# A nanobody against a TusA family sulfurtransferase

A histidine sits on a helix of the target, offering a ring that can both stack against other side chains and form hydrogen bonds. Around it lie a leucine, several alanines and charged residues, with a strand alongside. This site belongs to a TusA family sulfurtransferase from a Calditrichota bacterium, possibly one domain of a longer protein, and the binder is a nanobody. Every structure and outcome here comes from computation, and no affinity has been measured.

Target sequence: MTIVVSKCLDCRGMDVFVSILKLPAALAPLRKGEVLELLSDDPAAHLDIAAWSRLTGYKLLDIYAREDFTRFFIQK

Starting nanobody: QVQLQESGGGLVQAGGSLRLSCVASGRTFSIYDTVWFRQAPGKERKFVAAILGDGTLYAESVKGRFTISRDNAKNTVHLQMNSLKPEDTAVYYCHSRDDSTGEYYWGKGTQVTVSS

Computed backbone of the complex, before any changes:
């Protein structure tokens, strides 16, 4: 993995809908091209974050699914 | 009980093609979103492709080579993999939601091995 992360937003324990609501504020201070790492353990996150990326145009660089949570890499 | 099963994996030379299938027992995929992940030994499961409603999304490493599609009549999602490379070697998993329960399921995985 060669992705350099500028900020980590830890949303474990949260519904994916709450995570999505937090994403704009977490992305706001980043410069164009910088990467936010989102952590989520909501089973819905694999599908809903990918759909959010497609609808909003924020690029989802990668998703790494672990047994206990998933790491999403979102580019400003 | 919903169960997902992948098939179509195997050994192929670089540049070759494989078609993976993900079948959900007792359910239709016509309204269910599906994601393919892959896992190489010692690594995390990494996103490959998704079919989300009428739309698709691909990891950059597979764009132009892999195509995800859905066959509603057979309750099956396919992953067509062309121009395969050794770095595509992994166990491929499908992941989908059971709309009736809201629960998410992983398939058991199918091995894809690409020899140089």
């Amino acid at each position: 993995m060669t992705i350099v992360v500028s900020k980590c937003l830890d949303c474990r324990g949260m519904d994916v809908f709450v995570s999505i609501l937090k994403l704009p504020a977490a992305l706001a201070p980043l410069r164009k091209g910088e990467v936010l790492e989102l952590l989520s353990d909501d089973p819905a996150a694999h599908l809903d974050i990918a759909a959010w990326s497609r609808l909003t145009g924020y690029k989802l660089l990668d998703i790494y699914a672990r047994e206990d949570f998933t790491r999403f890499f979102i580019q400003k | 009980q919903v169960q997902l099963q992948e098939s179509g994996g195997g050994l192929v030379q670089a540049g070759g093609s494989l078609r993976l299938s993900c079948v959900a027992s007792g359910r239709t995929f016509s309204i269910y979103d599906t994601v393919w992940f892959r896992q190489a030994p010692g690594k995390e499961r990494k996103f490959v492709a998704a079919i989300l409603g009428d739309g698709t999304l691909y990891a950059e490493s597979v764009k132009g080579r892999f195509t995800i599609s859905r066959d509603n009549a057979k309750n099956t999602v396919h992953l067509q993999m062309n121009s395969l490379k050794p770095e595509d070697t992994a166990v491929y998993y499908c992941h989908s939601r059971d709309d009736s329960t809201g629960e998410y399921y992983w398939g058991k995985g199918t091995q894809v091995t690409v020899s140089s």

Residues are numbered sequentially along each chain, without an antibody numbering scheme. The histidine is target H46. In the starting model, the nanobody's framework lies along the target strand around I63 and A65, while its CDR loops face the helix that runs through L47, A50 and R54. All edits are to the binder, and each mutant is compared with the current lead, initially the starting design.

## CDR2, CDR3 and the target helix

The first mutant is G55W/H95T. Binder G55, in CDR2, only grazes target R54, while binder H95, in CDR3, rests against target H46 and hydrogen-bonds to it. For predicted binding, is this an upgrade or a downgrade?

Result: A downgrade. The mutant has no reliable modelled placement, so its contacts cannot be read. Threonine may be too short to replace the histidine, or tryptophan too bulky for its position, but the two effects cannot be separated.

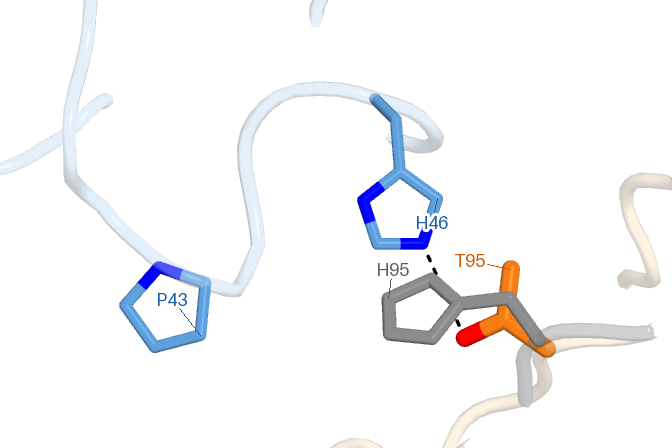
H95T beside target P43 and H46, with the old side chain in gray, the new one in orange and target residues in blue. Here and below, any dashes link polar atoms that lie close in one sampled model; the text follows the consensus of the predictions, so the two can differ.

L57S/H95T makes the same change opposite target H46 and also replaces binder L57, a CDR2 residue touching target A50. Is this mutant predicted to retain less affinity than the current lead?

Result: Yes, it retains less, and again the binding geometry is uncertain. H95T is common to both mutants, which makes it a suspect, but it is never tested alone.

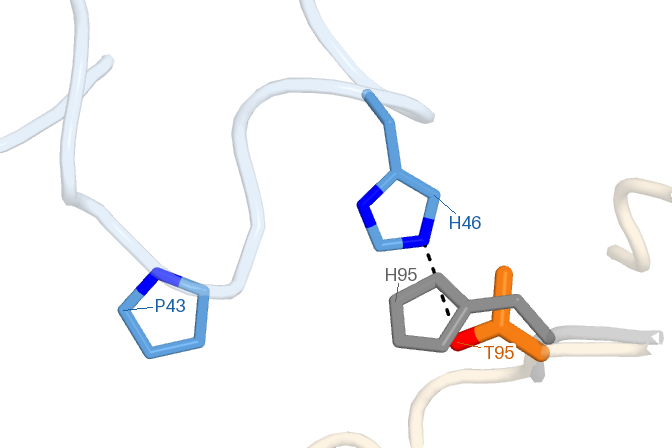
H95T, from the L57S/H95T mutant, near target P43 and H46.

L57R, by itself, swaps the leucine against target A50 for a long, positively charged side chain. Which direction does predicted binding move?

Result: Downward, with no trustworthy arrangement of the two proteins. One possible reason is that alanine offers a charge no partner, and nearby target R54 is also positive.

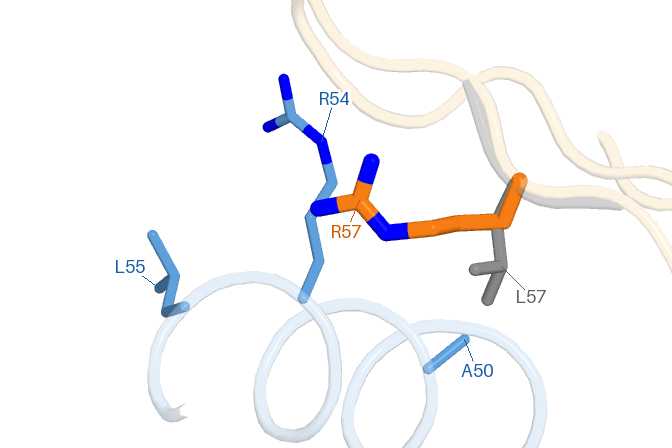
L57R laid onto the earlier design's pose, near target A50, R54 and L55.

L57F/Y104M puts an aromatic ring where the leucine meets target A50. It also replaces binder Y104, which reaches from CDR3 to target P43, A44 and L47. Should we expect an upgrade or a downgrade?

Result: A predicted downgrade. The model cannot place the nanobody with confidence, and either edit, or both, could be responsible.

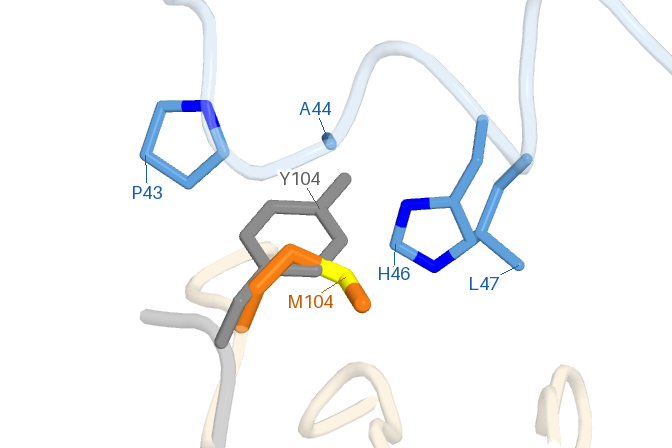
Y104M near target P43, A44, H46 and L47.

L57Y changes only the leucine touching target A50, this time to a ring bearing a hydroxyl. Does the mutant retain less predicted affinity?

Result: Yes, it retains less. Its position on the target is too uncertain for contacts to explain the loss. The starting design is still the current lead.

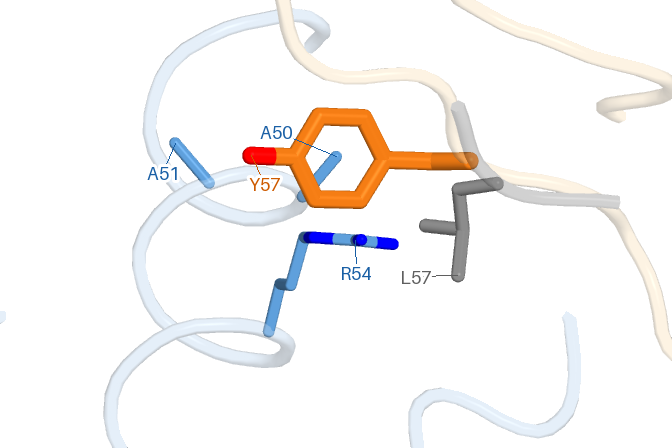
L57Y near target A50, A51 and R54.

## Around target H46 and L47

D33S/V35E changes two CDR1 residues, both in contact with target L47. Where does modelled binding go?

Result: Upward, and both edits are carried forward. Binder S33 still touches target L47, while E35 lies against target H46 and L47 and hydrogen-bonds to the histidine. Binder H95 gives up its own hydrogen bond to that ring, binder L52 leaves target A51, and binder R97 leaves target L47. A polar partner for the histidine may help, as may removing an aspartate from beside a leucine; this mutant cannot tell us which.

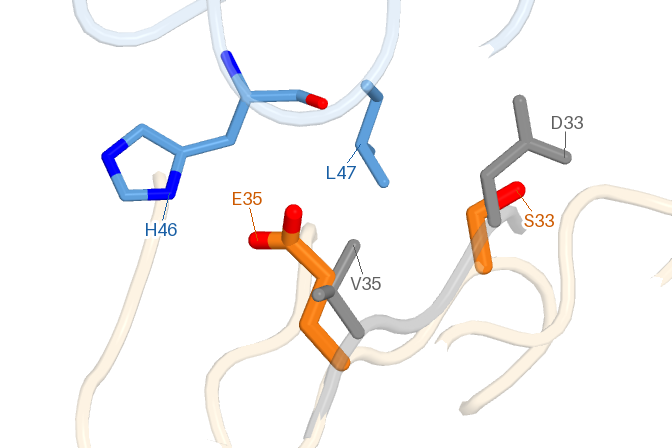
D33S/V35E facing target H46 and L47.

E35S shortens the new glutamate, which bonds to target H46 and touches L47, and removes its charge. Is that a predicted upgrade or downgrade?

Result: An upgrade, so S35 joins the current lead. Serine keeps the hydrogen bond to target H46, and binder F47, in the framework, now meets that ring too. Some contacts lapse: binder S33 with target L47, binder F37 with target I63, and binder L52 with target A50. The likely lesson is that a small hydroxyl serves the histidine without confining a charge in the interface.

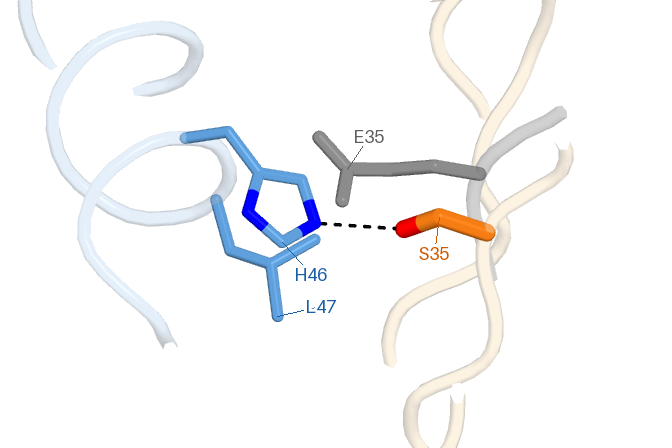
E35S beside target H46 and L47.

Y104V puts a small, branched side chain in place of the CDR3 tyrosine, which now touches target P43 and A44. Is less affinity expected to remain?

Result: No, the prediction is about the same, and the edit is not kept. Valine reaches the same target residues. Binder H95 gains contact with target A44 and a hydrogen bond to the backbone of target P43, and binder F37 returns to target I63, all without a net benefit. The aromatic ring appears dispensable here.

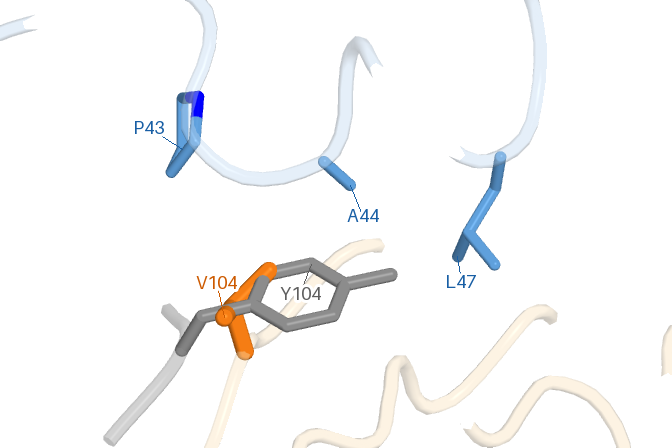
Y104V near target P43, A44 and L47.

S35K/L52F replaces the serine bonded to target H46 with lysine, and the CDR2 leucine touching target L47 with phenylalanine. Which way does predicted binding move?

Result: Sharply downward, leaving no dependable model of the complex. A long, positive lysine may fit poorly where serine meets the histidine, although the added ring could also contribute.

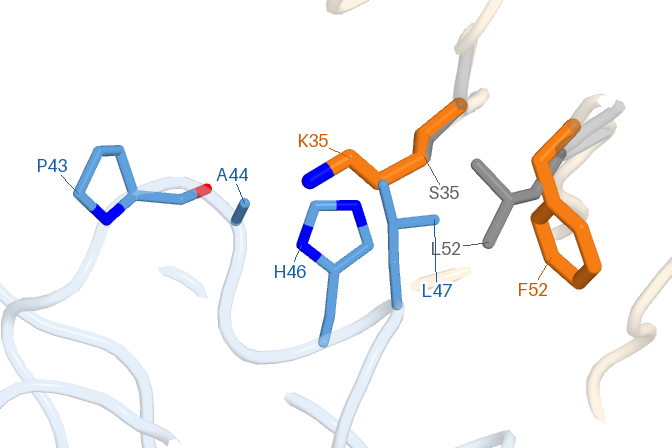
S35K/L52F laid onto the earlier design's pose, with target P43, A44, H46 and L47.

Y104Q offers a flexible amide in place of the tyrosine against target P43 and A44. In the prediction, is it an upgrade or a downgrade?

Result: An upgrade, and Q104 is carried forward. Glutamine keeps both contacts. Binder S33 regains target L47, binder L52 shifts from target L47 to A50 and A51, and binder F47 loses touch with target H46. Since valine brings no gain, simply removing the ring is not enough. An amide may suit the exposed backbone of this target loop, but no new hydrogen bond appears here to confirm that.

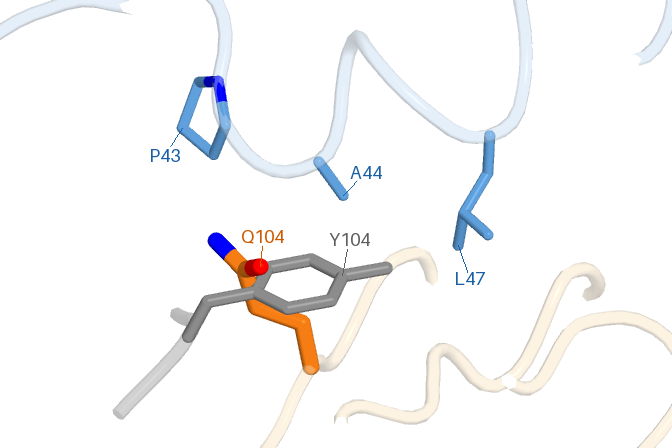
Y104Q near target P43, A44 and L47.

## The binder loops along the helix

L52F now comes alone, enlarging the leucine that lies against target A50 and A51. Does this mutant hold less predicted affinity than the current lead?

Result: No, it holds about the same, and the leucine stays. The ring keeps both alanines and extends to target R54, while binder H95 loses a contact with target L47. This tolerance points toward lysine as the problem in S35K/L52F, though that mutant had a different residue at binder position 104.

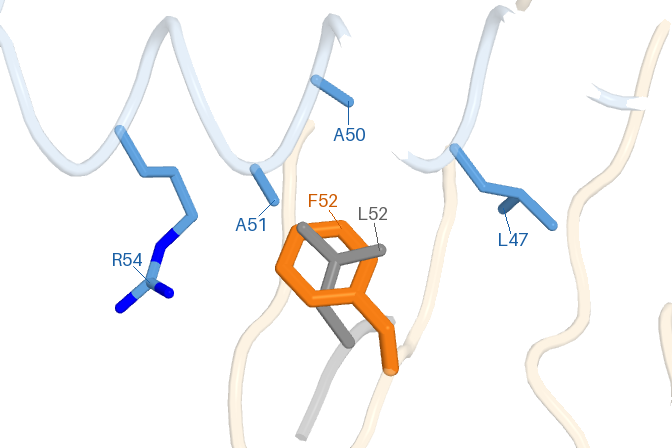
L52F near target L47, A50, A51 and R54.

R97L replaces a CDR3 arginine that, in the current lead, touches target A44 and L47 and forms a salt bridge with target D48. Which direction does computed binding take?

Result: Downward, so the arginine stays. Leucine touches target P43 and A44 but cannot pair with the aspartate. Binder L52 also loses target A50 and A51, and binder E60 loses a contact with target K59, while binder E44 gains one with target R71. The missing charge pair is the simplest explanation.

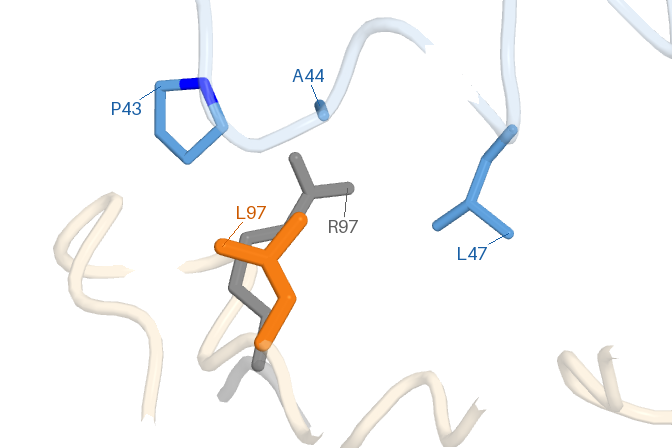
R97L near target P43, A44 and L47, with the old binder laid onto the new pose.

S33T adds a methyl group to the CDR1 serine touching target L47. Is the modelled effect an upgrade or a downgrade?

Result: A large downgrade, and the edit is dropped. Threonine still touches target L47, but its neighbours rearrange. Binder L52 moves from target A50 to L47, binder F47 gains target H46, binder H95 loses target L47, and binder R45 loses its close fit against target A65. The branched side chain may crowd this spot, though the contacts do not account for so large a drop.

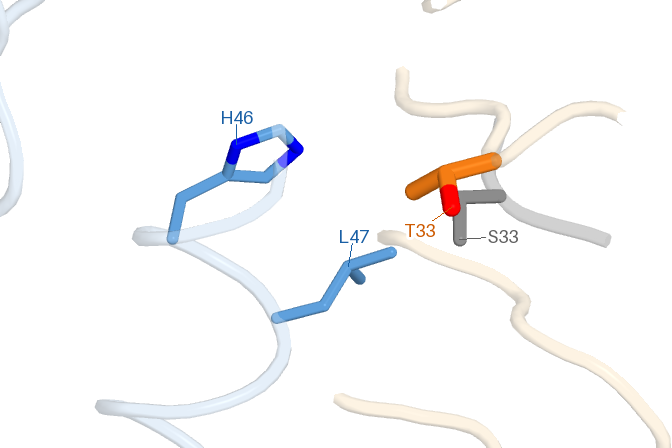
S33T near target H46 and L47, with the old binder laid onto the new pose.

L57F, on its own, replaces the CDR2 leucine that still rests on target A50. Is the mutant predicted to retain less affinity?

Result: No, it holds more and becomes the current lead. The ring spans target A50, A51 and R54. Binder L52 moves from those alanines to target L47, which binder S33 leaves. Binder F47 meets target H46 again, and binder Q104 now hydrogen-bonds to the backbone of target A44.

Small alanines plausibly leave room for a flat ring against the helix. Yet L57Y and L57F/Y104M both lowered predicted binding in the starting design, so the benefit may depend on the intervening edits, on the absence of a hydroxyl, or on both.

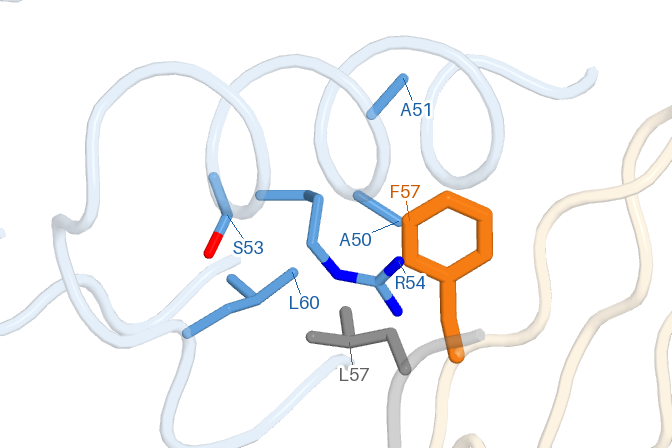
L57F near target A50, A51, S53, R54 and L60.

G55Q adds a side chain to a CDR2 glycine that has no lasting contact with the target. Where does predicted binding move?

Result: Upward, and Q55 is kept. It hydrogen-bonds to target R54, with no other contact changes. An amide oxygen is a natural acceptor for arginine, which probably explains the gain. The earlier tryptophan has no such acceptor, but it came with H95T and is not a clean comparison.

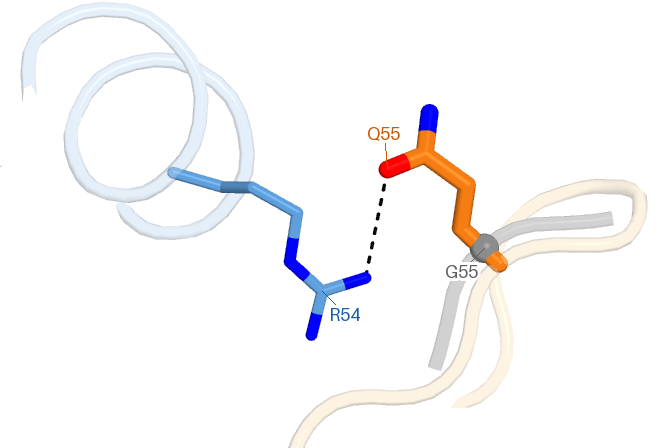
G55Q beside target R54.

S35G removes the CDR1 side chain that hydrogen-bonds to target H46. For predicted binding, is this an upgrade or a downgrade?

Result: A large downgrade, so the serine stays. The model no longer settles on a credible complex. Because the edit stands alone, it suggests that the hydroxyl matters, although glycine could also loosen the local backbone.

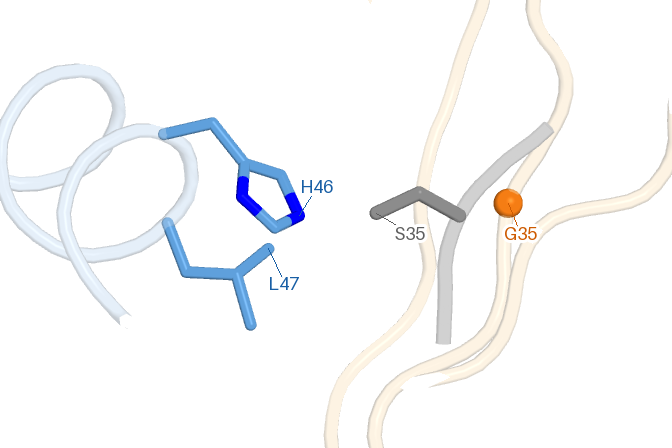
S35G near target H46 and L47.

## The whole interface

The best design overall is the lead produced by G55Q. It differs from the start by D33S/V35S/G55Q/L57F/Y104Q, its predicted binding is far better, and its interface is modelled with confidence.

Final nanobody: QVQLQESGGGLVQAGGSLRLSCVASGRTFSIYSTSWFRQAPGKERKFVAAILGDQTFYAESVKGRFTISRDNAKNTVHLQMNSLKPEDTAVYYCHSRDDSTGEQYWGKGTQVTVSS

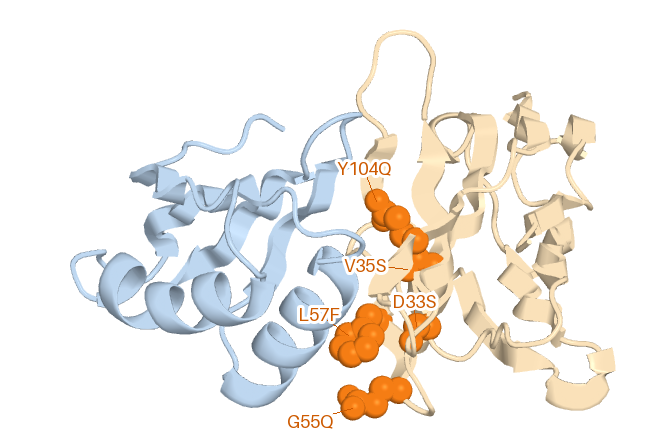
The final complex, with the target in pale blue, the binder in pale orange and the side chains that differ from the start as orange spheres.

At target H46, the predictions favor a small, neutral hydrogen-bonding partner, binder S35, with binder F37, F47 and H95 surrounding the ring. Nearby, they favor serine at binder position 33, a positive R97 to pair with target D48, and the amide of Q104 at target P43 and A44. Farther along the helix, once those residues are in place, they favor F57 across target A50, A51 and R54, and the acceptor Q55 for that arginine, which also bonds to the backbone of binder T56.

The framework supplies the rest of the modelled interface. Binder R45 and F47 make backbone hydrogen bonds with target A65 and I63, and binder W106 rests on target A65. Binder E44 forms salt bridges with target R66 and R71, as binder K46 does with target D62. These positions are never edited, so their individual worth is untested.

The predictions argue against glycine at binder position 35, threonine at 33 and leucine at 97, and against arginine or tyrosine at 57, at least in the starting design. Lysine at 35 and threonine at 95 deserve caution too, though each appears only alongside another edit.